Side-chain substitutions in a minibinder modelled against a DUF2383 protein

The starting design was a helical minibinder of 69 residues, placed against a largely helical face of a DUF2383 domain-containing protein from Flavobacteriaceae. All structures and outcomes described here were computed, and none was measured in an experiment.

Target sequence: MNKDIKEIENRLNDIIQKNEDAIKGYEKAADNTKEAGLKMYFNNKARERRTFLVELKAATPALETRDKIDGSTAGALHRTWMDVKAFFSGDDAEAMLEEAIRGDKAAIEEYNEILADTHVPPSVASIIRAQRDSLKQDLAQNRTLEDLR

Starting design: SLRRIRRRFERFNDVLKNKYLEILKDDPETARKLEEFFDDNKDEFFELFSTPGGMDSINRKAVNFLRSL

A model of the two together, with the target as the first chain:
């Protein structure tokens, strides 16, 4: 049934979009920190997620959408988003590291959900498993602010 | 703390939602659907909020929802 294949494609596109957004988050975190070790940590996380993104996009059809928003409304949403994002953006190094750890845990959980689905092609499952294991290795390093100064 | 993060999320989510509802004030049916979308996905959005790029992910989901209508 096409429904099962479409659900897998939707999940894969969702993790692609989350990886795109995580890269933005890690790059912003790196830009906002002065500590060389922590800055390098965030840049390395961004680089890791860029590798994930390339691998996932090569293995996944793009998500089709119908665009029902007119250009004027789309422009207003975009300008409003830039203002909201700027207002709520933080720069606390400890909070950003806590976000990174939560992000790895959340990604591992989502990757495991994909791997549990028997409809996932073996070549895609191999990619997903490798990315999950990379994130598990990151978490196993038990990093703190003291470690990354 | 988790309570502090929840409070910050609630403010972010309410501000984003209300600003988009104002943009859509001349399309009340779409505005109603977006408001329901925010309400229905609040727990998922909180989980996203606490991760890197999570604010961008929440916005992307809201805009994608509008594009799919």
């Amino acid at each position: 049934m096409n429904k099962d294949i479409k659900e897998i494609e939707n999940r894969l596109n969702d993790i692609i979009q989350k990886n795109e957004d995580a890269i933005k988050g890690y790059e912003k975190a790196a830009d906002n920190t002065k500590e060389a070790g922590l800055k390098m940590y965030f840049n390395n996380k961004a680089r890791e997620r860029r590798t994930f993104l390339v691998e996932l996009k090569a293995a996944t059809p793009a998500l089709e959408t119908r665009d029902k928003i007119d250009g004027s409304t789309a422009g207003a949403l975009h300008r409003t988003w830039m203002d909201v994002k700027a207002f709520f953006s933080g720069d606390d190094a400890e909070a950003m590291l806590e976000e990174a750890i939560r992000g790895d845990k959340a990604a591992i959980e989502e990757y495991n959900e994909i791997l549990a689905d028997t409809h996932v092609p073996p070549s895609v499952a191999s990619i997903i498993r490798a990315q999950r294991d990379s994130l598990k290795q990151d978490l196993a390093q038990n990093r703190t602010l003291e470690d990354l100064r | 703390s988790l309570r502090r993060i929840r409070r910050r999320f609630e403010r972010f989510n309410d501000v984003l939602k209300n600003k988009y509802l104002e943009i859509l004030k001349d399309d009340p049916e779409t505005a109603r659907k977006l408001e329901e979308f925010f309400d229905d996905n609040k727990d998922e959005f909180f989980e996203l909020f606490s991760t890197p790029g999570g604010m961008d992910s929440i916005n992307r989901k809201a805009v994608n929802f509008l594009r799919s209508l």

The binder's first helix laid F12, L16, Y20 and I23 along a mostly nonpolar strip formed by target A76, L77, T80, W81, V84 and F88. Its third helix met the same strip and formed salt bridges with target D14, E20, D21 and K85. The loop preceding that helix rested near target Y26 and A100, and the binder's C-terminus ran beside the target loop around K68.

Step 1. The substitution S50Q lengthened a residue at the end of the binder's second helix that rested against target R102. Predicted affinity rose, and Q50 was carried forward. Glutamine kept the contact and added a hydrogen bond to R102, probably owing to its longer reach.

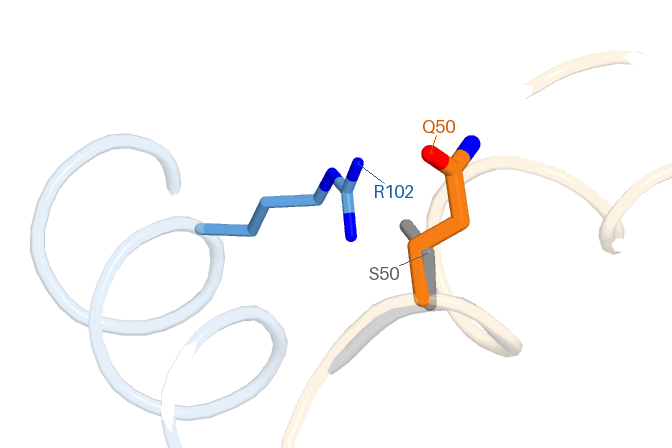
S50Q beside target R102, with the old side chain in gray, the new one in orange and target residues in blue. In every panel, a dashed line is a polar contact in that particular model; the text goes by what most predictions agree on, which may be fewer bonds.

Step 2. F12V shortened a first-helix side chain that lay against target W81, V84 and F88. The variant ranked far worse, and no reliable bound arrangement emerged. Valine was probably too small to span this aromatic patch.

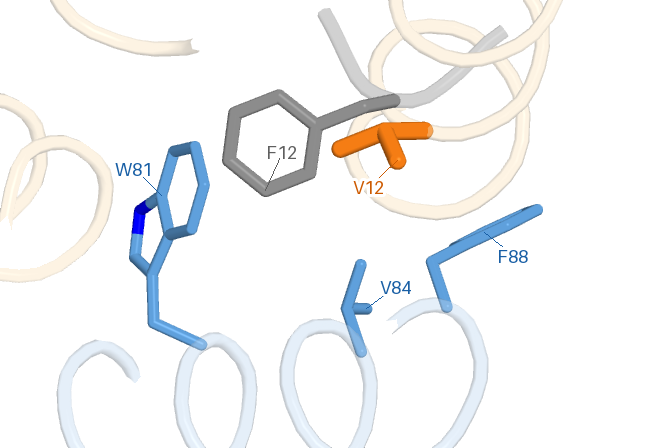
F12V with target W81, V84 and F88.

Step 3. I5R and M55Q were made together, at a first-helix residue grazing target R102 and a third-helix residue contacting target W81 and F88. The pair was predicted to bind worse. Binder R5 brought a positive charge close to R102, Q50 lost its hydrogen bond there, and Q55 retained only W81. Either repulsion or the loss of nonpolar contact could have been responsible.

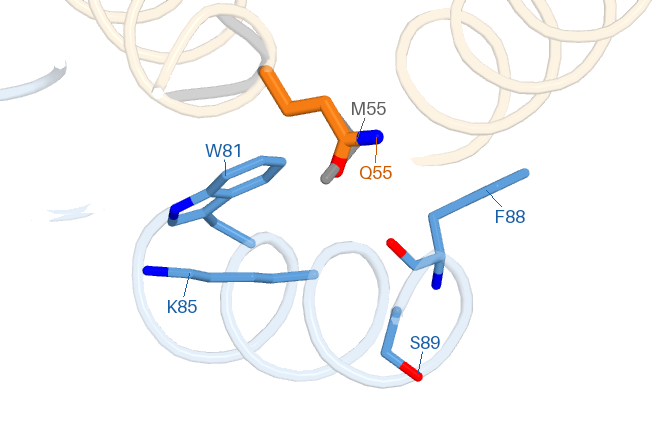
M55Q with target W81, K85, F88 and S89.

Step 4. L69Q replaced the binder's last residue, which only brushed target K68. Predicted affinity fell sharply. Glutamine found no lasting partner, and target L77 lost both its hydrogen bond from binder Y20 and its contact with binder L66. The leucine's own slight contact did not explain so large an effect.

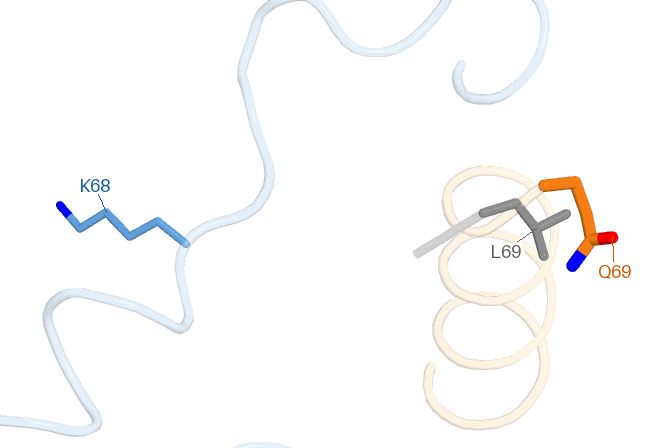
L69Q beside target K68.

Step 5. Near the end of the third helix, R67K changed a residue that touched target I69 and shared a backbone hydrogen bond with target K68. This design ranked worse. Lysine contacted target D67 and I69 but lacked the hydrogen bond, which may have loosened this end of the interface.

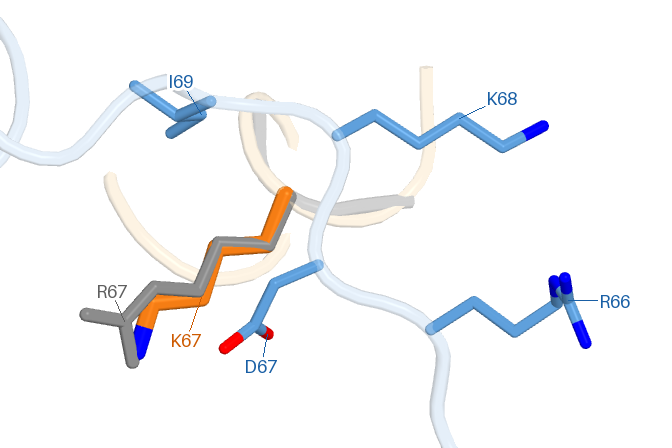
R67K with target R66, D67, K68 and I69.

Step 6. I23V removed one carbon from a first-helix side chain seated on target A76, L77 and T80. The variant was predicted to bind far worse. Valine no longer reached T80, and binder K19 lost contact with target V84, suggesting that isoleucine's length helped seat the helix.

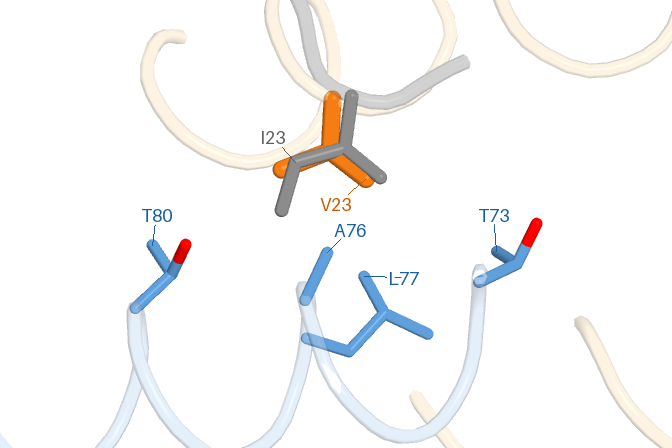
I23V with target T73, A76, L77 and T80.

Step 7. D56E was combined with R67K, which lay beside target K68 and I69. Binder D56, in the third helix, had touched target D21, hydrogen-bonded to W81 and formed a salt bridge with K85. Predicted affinity dropped steeply. E56 kept the bond to W81 but lost the salt bridge, K67 scarcely met the target loop, and binder Y20 and I23 lost interactions with target L77. Both charges were conserved, so altered geometry was the likelier cause.

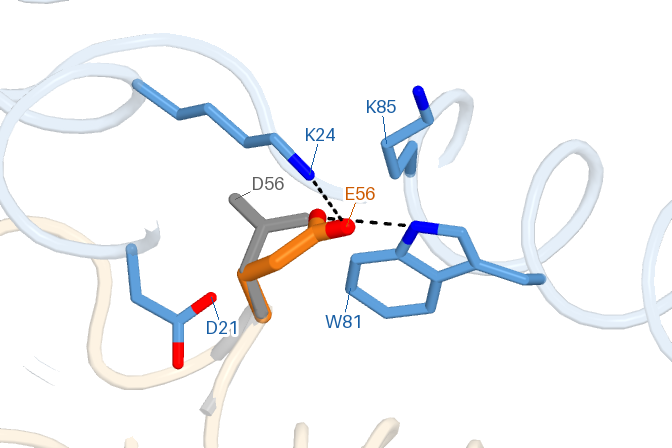
D56E with target D21, K24, W81 and K85.

Step 8. F12H exchanged the binder ring that contacted target W81, V84 and F88 for an imidazole. The design ranked far worse and could not be placed on the target with confidence. Taken with the valine result, this suggested that the patch needed both bulk and nonpolar character.

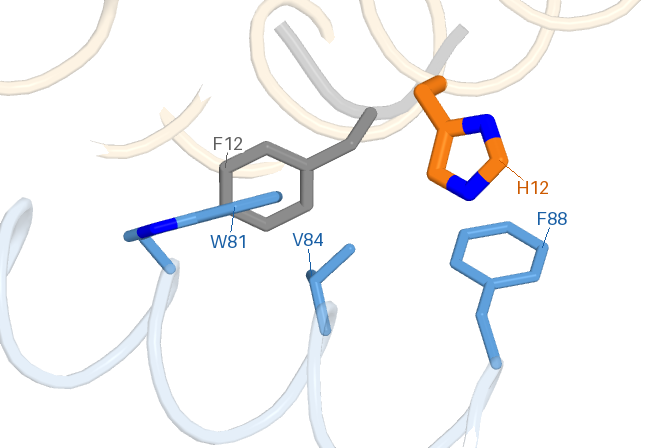
F12H with target W81, V84 and F88.

Step 9. L24Y enlarged a first-helix residue that skimmed target T73, while D56P replaced the aspartate bonded to target W81 and K85. Predicted binding was far worse, with no dependable model of the complex. Proline could make neither side-chain bond and may have disturbed the third helix, although the tyrosine could also have contributed.

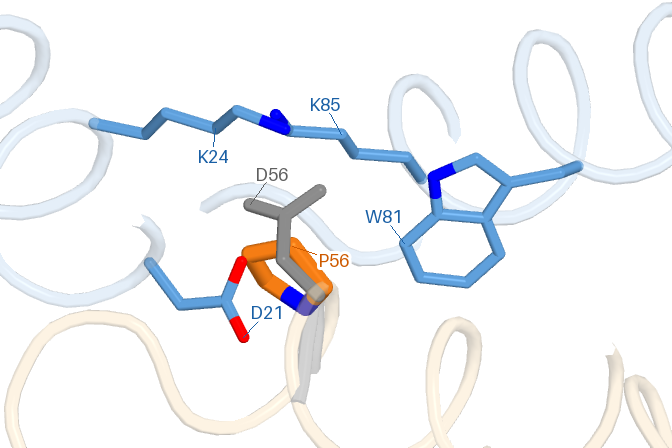
D56P overlaid on the earlier design's pose, with target D21, K24, W81 and K85.

Step 10. P52I changed the binder loop residue lying on target Y26, E99 and A100, and R67K the residue beside target K68 and I69. Predicted affinity rose, and both substitutions joined Q50 in the best design so far. Isoleucine kept the proline's contacts, reached target G25 and F42, and formed a backbone hydrogen bond with E99. Binder K67 retained the bond to K68 this time, while binder T51 replaced Q50 against target R102. Isoleucine offers more nonpolar surface and a backbone NH that proline lacks, making it a plausible source of the gain, but it was not tested alone.

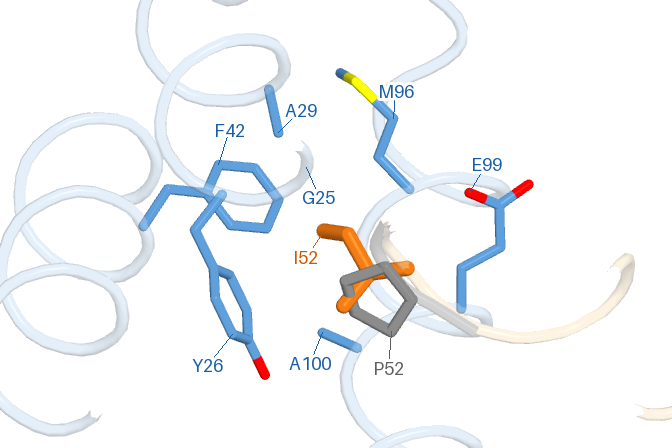
P52I with target G25, Y26, A29, F42, M96, E99 and A100.

Step 11. F12A removed the ring facing target W81, V84 and F88, and K67R restored arginine at a position contacting target D67, K68 and I69. The pair ranked far worse and gave no trustworthy placement. Since arginine had been accommodated earlier, the missing ring was the more likely cause.

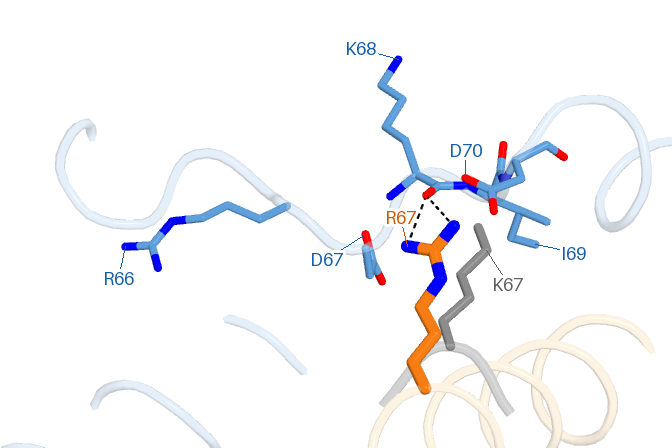
K67R with target R66, D67, K68, I69 and D70.

Step 12. M55Q was made alone, replacing the methionine that lay against target W81 and F88. A large fall in predicted affinity followed. Glutamine kept only W81, and binder R8 and Y20 lost their hydrogen bonds to the target backbone. A polar amide probably suited the two aromatic rings less well than methionine's flexible, nonpolar chain.

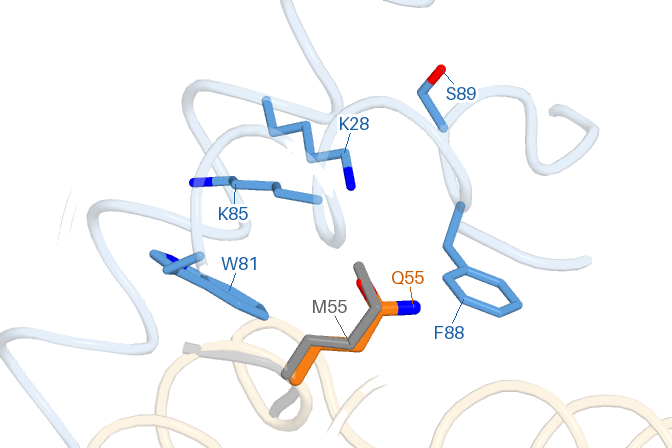
M55Q with target K28, W81, K85, F88 and S89.

Step 13. M55Q, at the same aromatic contact, was paired with S57T, at a serine hydrogen-bonded to target D21. The variant was predicted to bind far worse. Threonine preserved that bond, whereas Q55 only grazed target K28, W81 and F88. The previous step suggested that M55Q was enough to account for the loss.

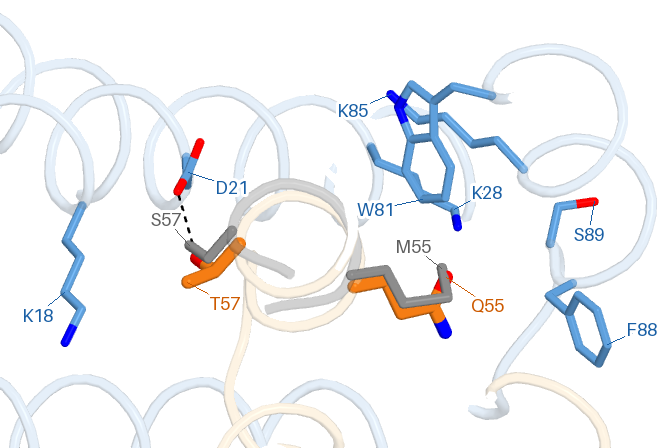
M55Q and S57T with target K18, D21, K28, W81, K85, F88 and S89.

Step 14. D56E altered the binder's link to target W81 and K85, and L66I a third-helix contact with target L77. The ranking was essentially unchanged, and neither substitution was kept. E56 held both the hydrogen bond and the salt bridge, and I66 still met L77, although binder K61 lost its salt bridge to target D14. Glutamate thus appeared tolerable in this setting.

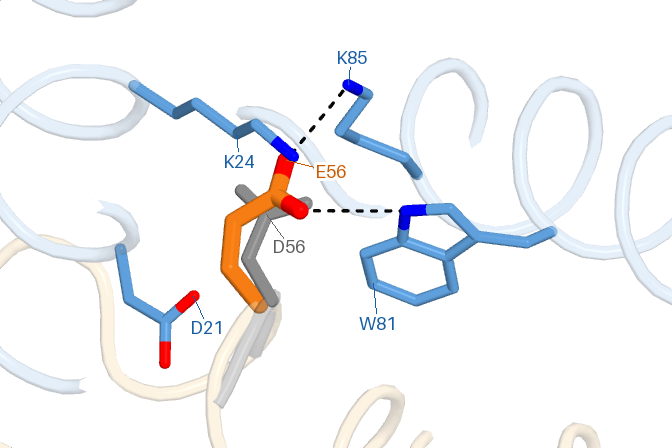
D56E with target D21, K24, W81 and K85.

Step 15. M55Q and D56E changed neighbouring residues that together engaged target D21, W81, K85 and F88. Predicted affinity fell markedly. E56 maintained the bonds to W81 and K85, but Q55 left the aromatic rings and hydrogen-bonded to target K28. The new polar bond apparently could not make up for the lost packing.

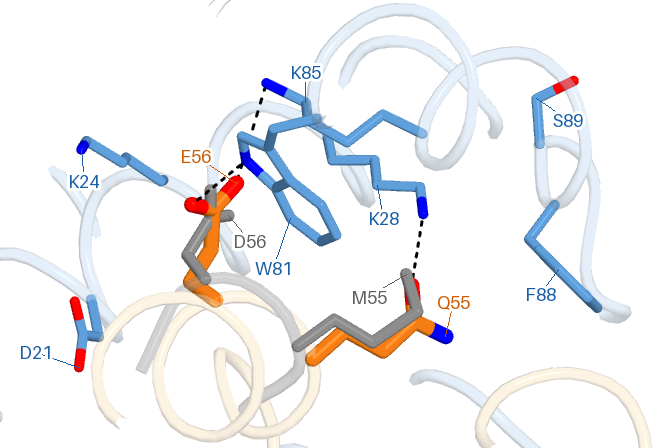
D56E and M55Q with target D21, K24, K28, W81, K85, F88 and S89.

Step 16. Y20N replaced a tyrosine that covered target L77 and T80 and hydrogen-bonded to the L77 backbone, while K67D reversed a charge beside target D67, K68 and I69. The design ranked far worse, and its position on the target was uncertain. Asparagine probably lacked the reach of tyrosine, and the new aspartate may have repelled target D67, but these effects could not be separated.

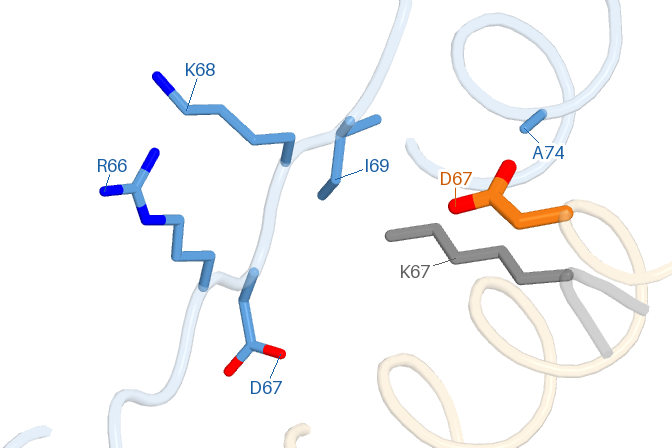
K67D with target R66, D67, K68, I69 and A74.

Step 17. K61L removed a third-helix lysine that paired with target D14 and lay near the like charge of K18, and L69K changed the terminal residue, whose backbone bonded to target K68. The variant was predicted to bind worse. Neither new residue held a stable contact, and binder R60 lost its salt bridge to target E20 while gaining a hydrogen bond to Q17. Weaker charge pairing, the altered terminus or both may have been responsible.

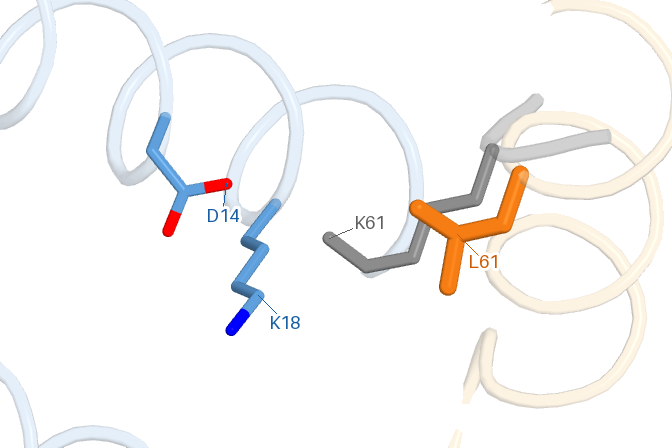
K61L with target D14 and K18.

The best design overall came from step 10 and carried S50Q, P52I and R67K. It ranked far better than the starting design, and its interface was predicted with confidence.

Final design: SLRRIRRRFERFNDVLKNKYLEILKDDPETARKLEEFFDDNKDEFFELFQTIGGMDSINRKAVNFLKSL

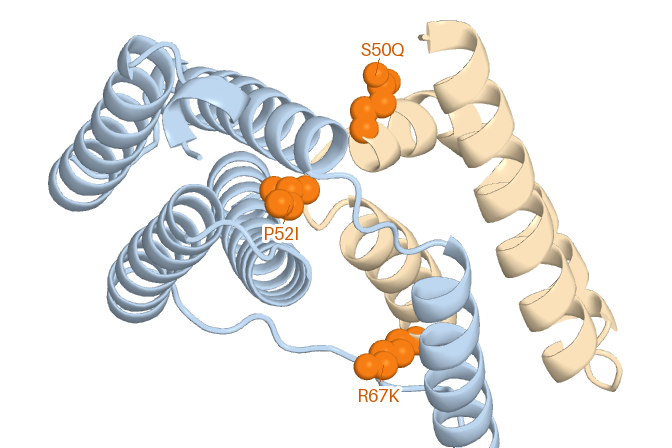
The final complex, with the target in pale blue, the binder in pale orange and side chains that differ from the start as orange spheres.

Against this target, the predictions favored close nonpolar coverage of the strip from A76 to F88. The binder supplied this with phenylalanine at 12 and methionine at 55 against target W81 and F88, and with tyrosine at 20 and isoleucine at 23 against target L77 and T80. Around that core, the favored design had a nonpolar residue with a free backbone NH at binder position 52, an acidic residue at 56 for target W81 and K85, and basic residues at 60 and 61 for target E20, D21 and D14. Glutamine at binder position 50 helped initially, although its contact later disappeared, and the merit of lysine at 67 remained unclear. The predictions argued against smaller or more polar residues at binder position 12, valine at 23, and glutamine at 55 or 69. Proline at 56, asparagine at 20 and aspartate at 67 also warranted caution, though each was seen only alongside another substitution.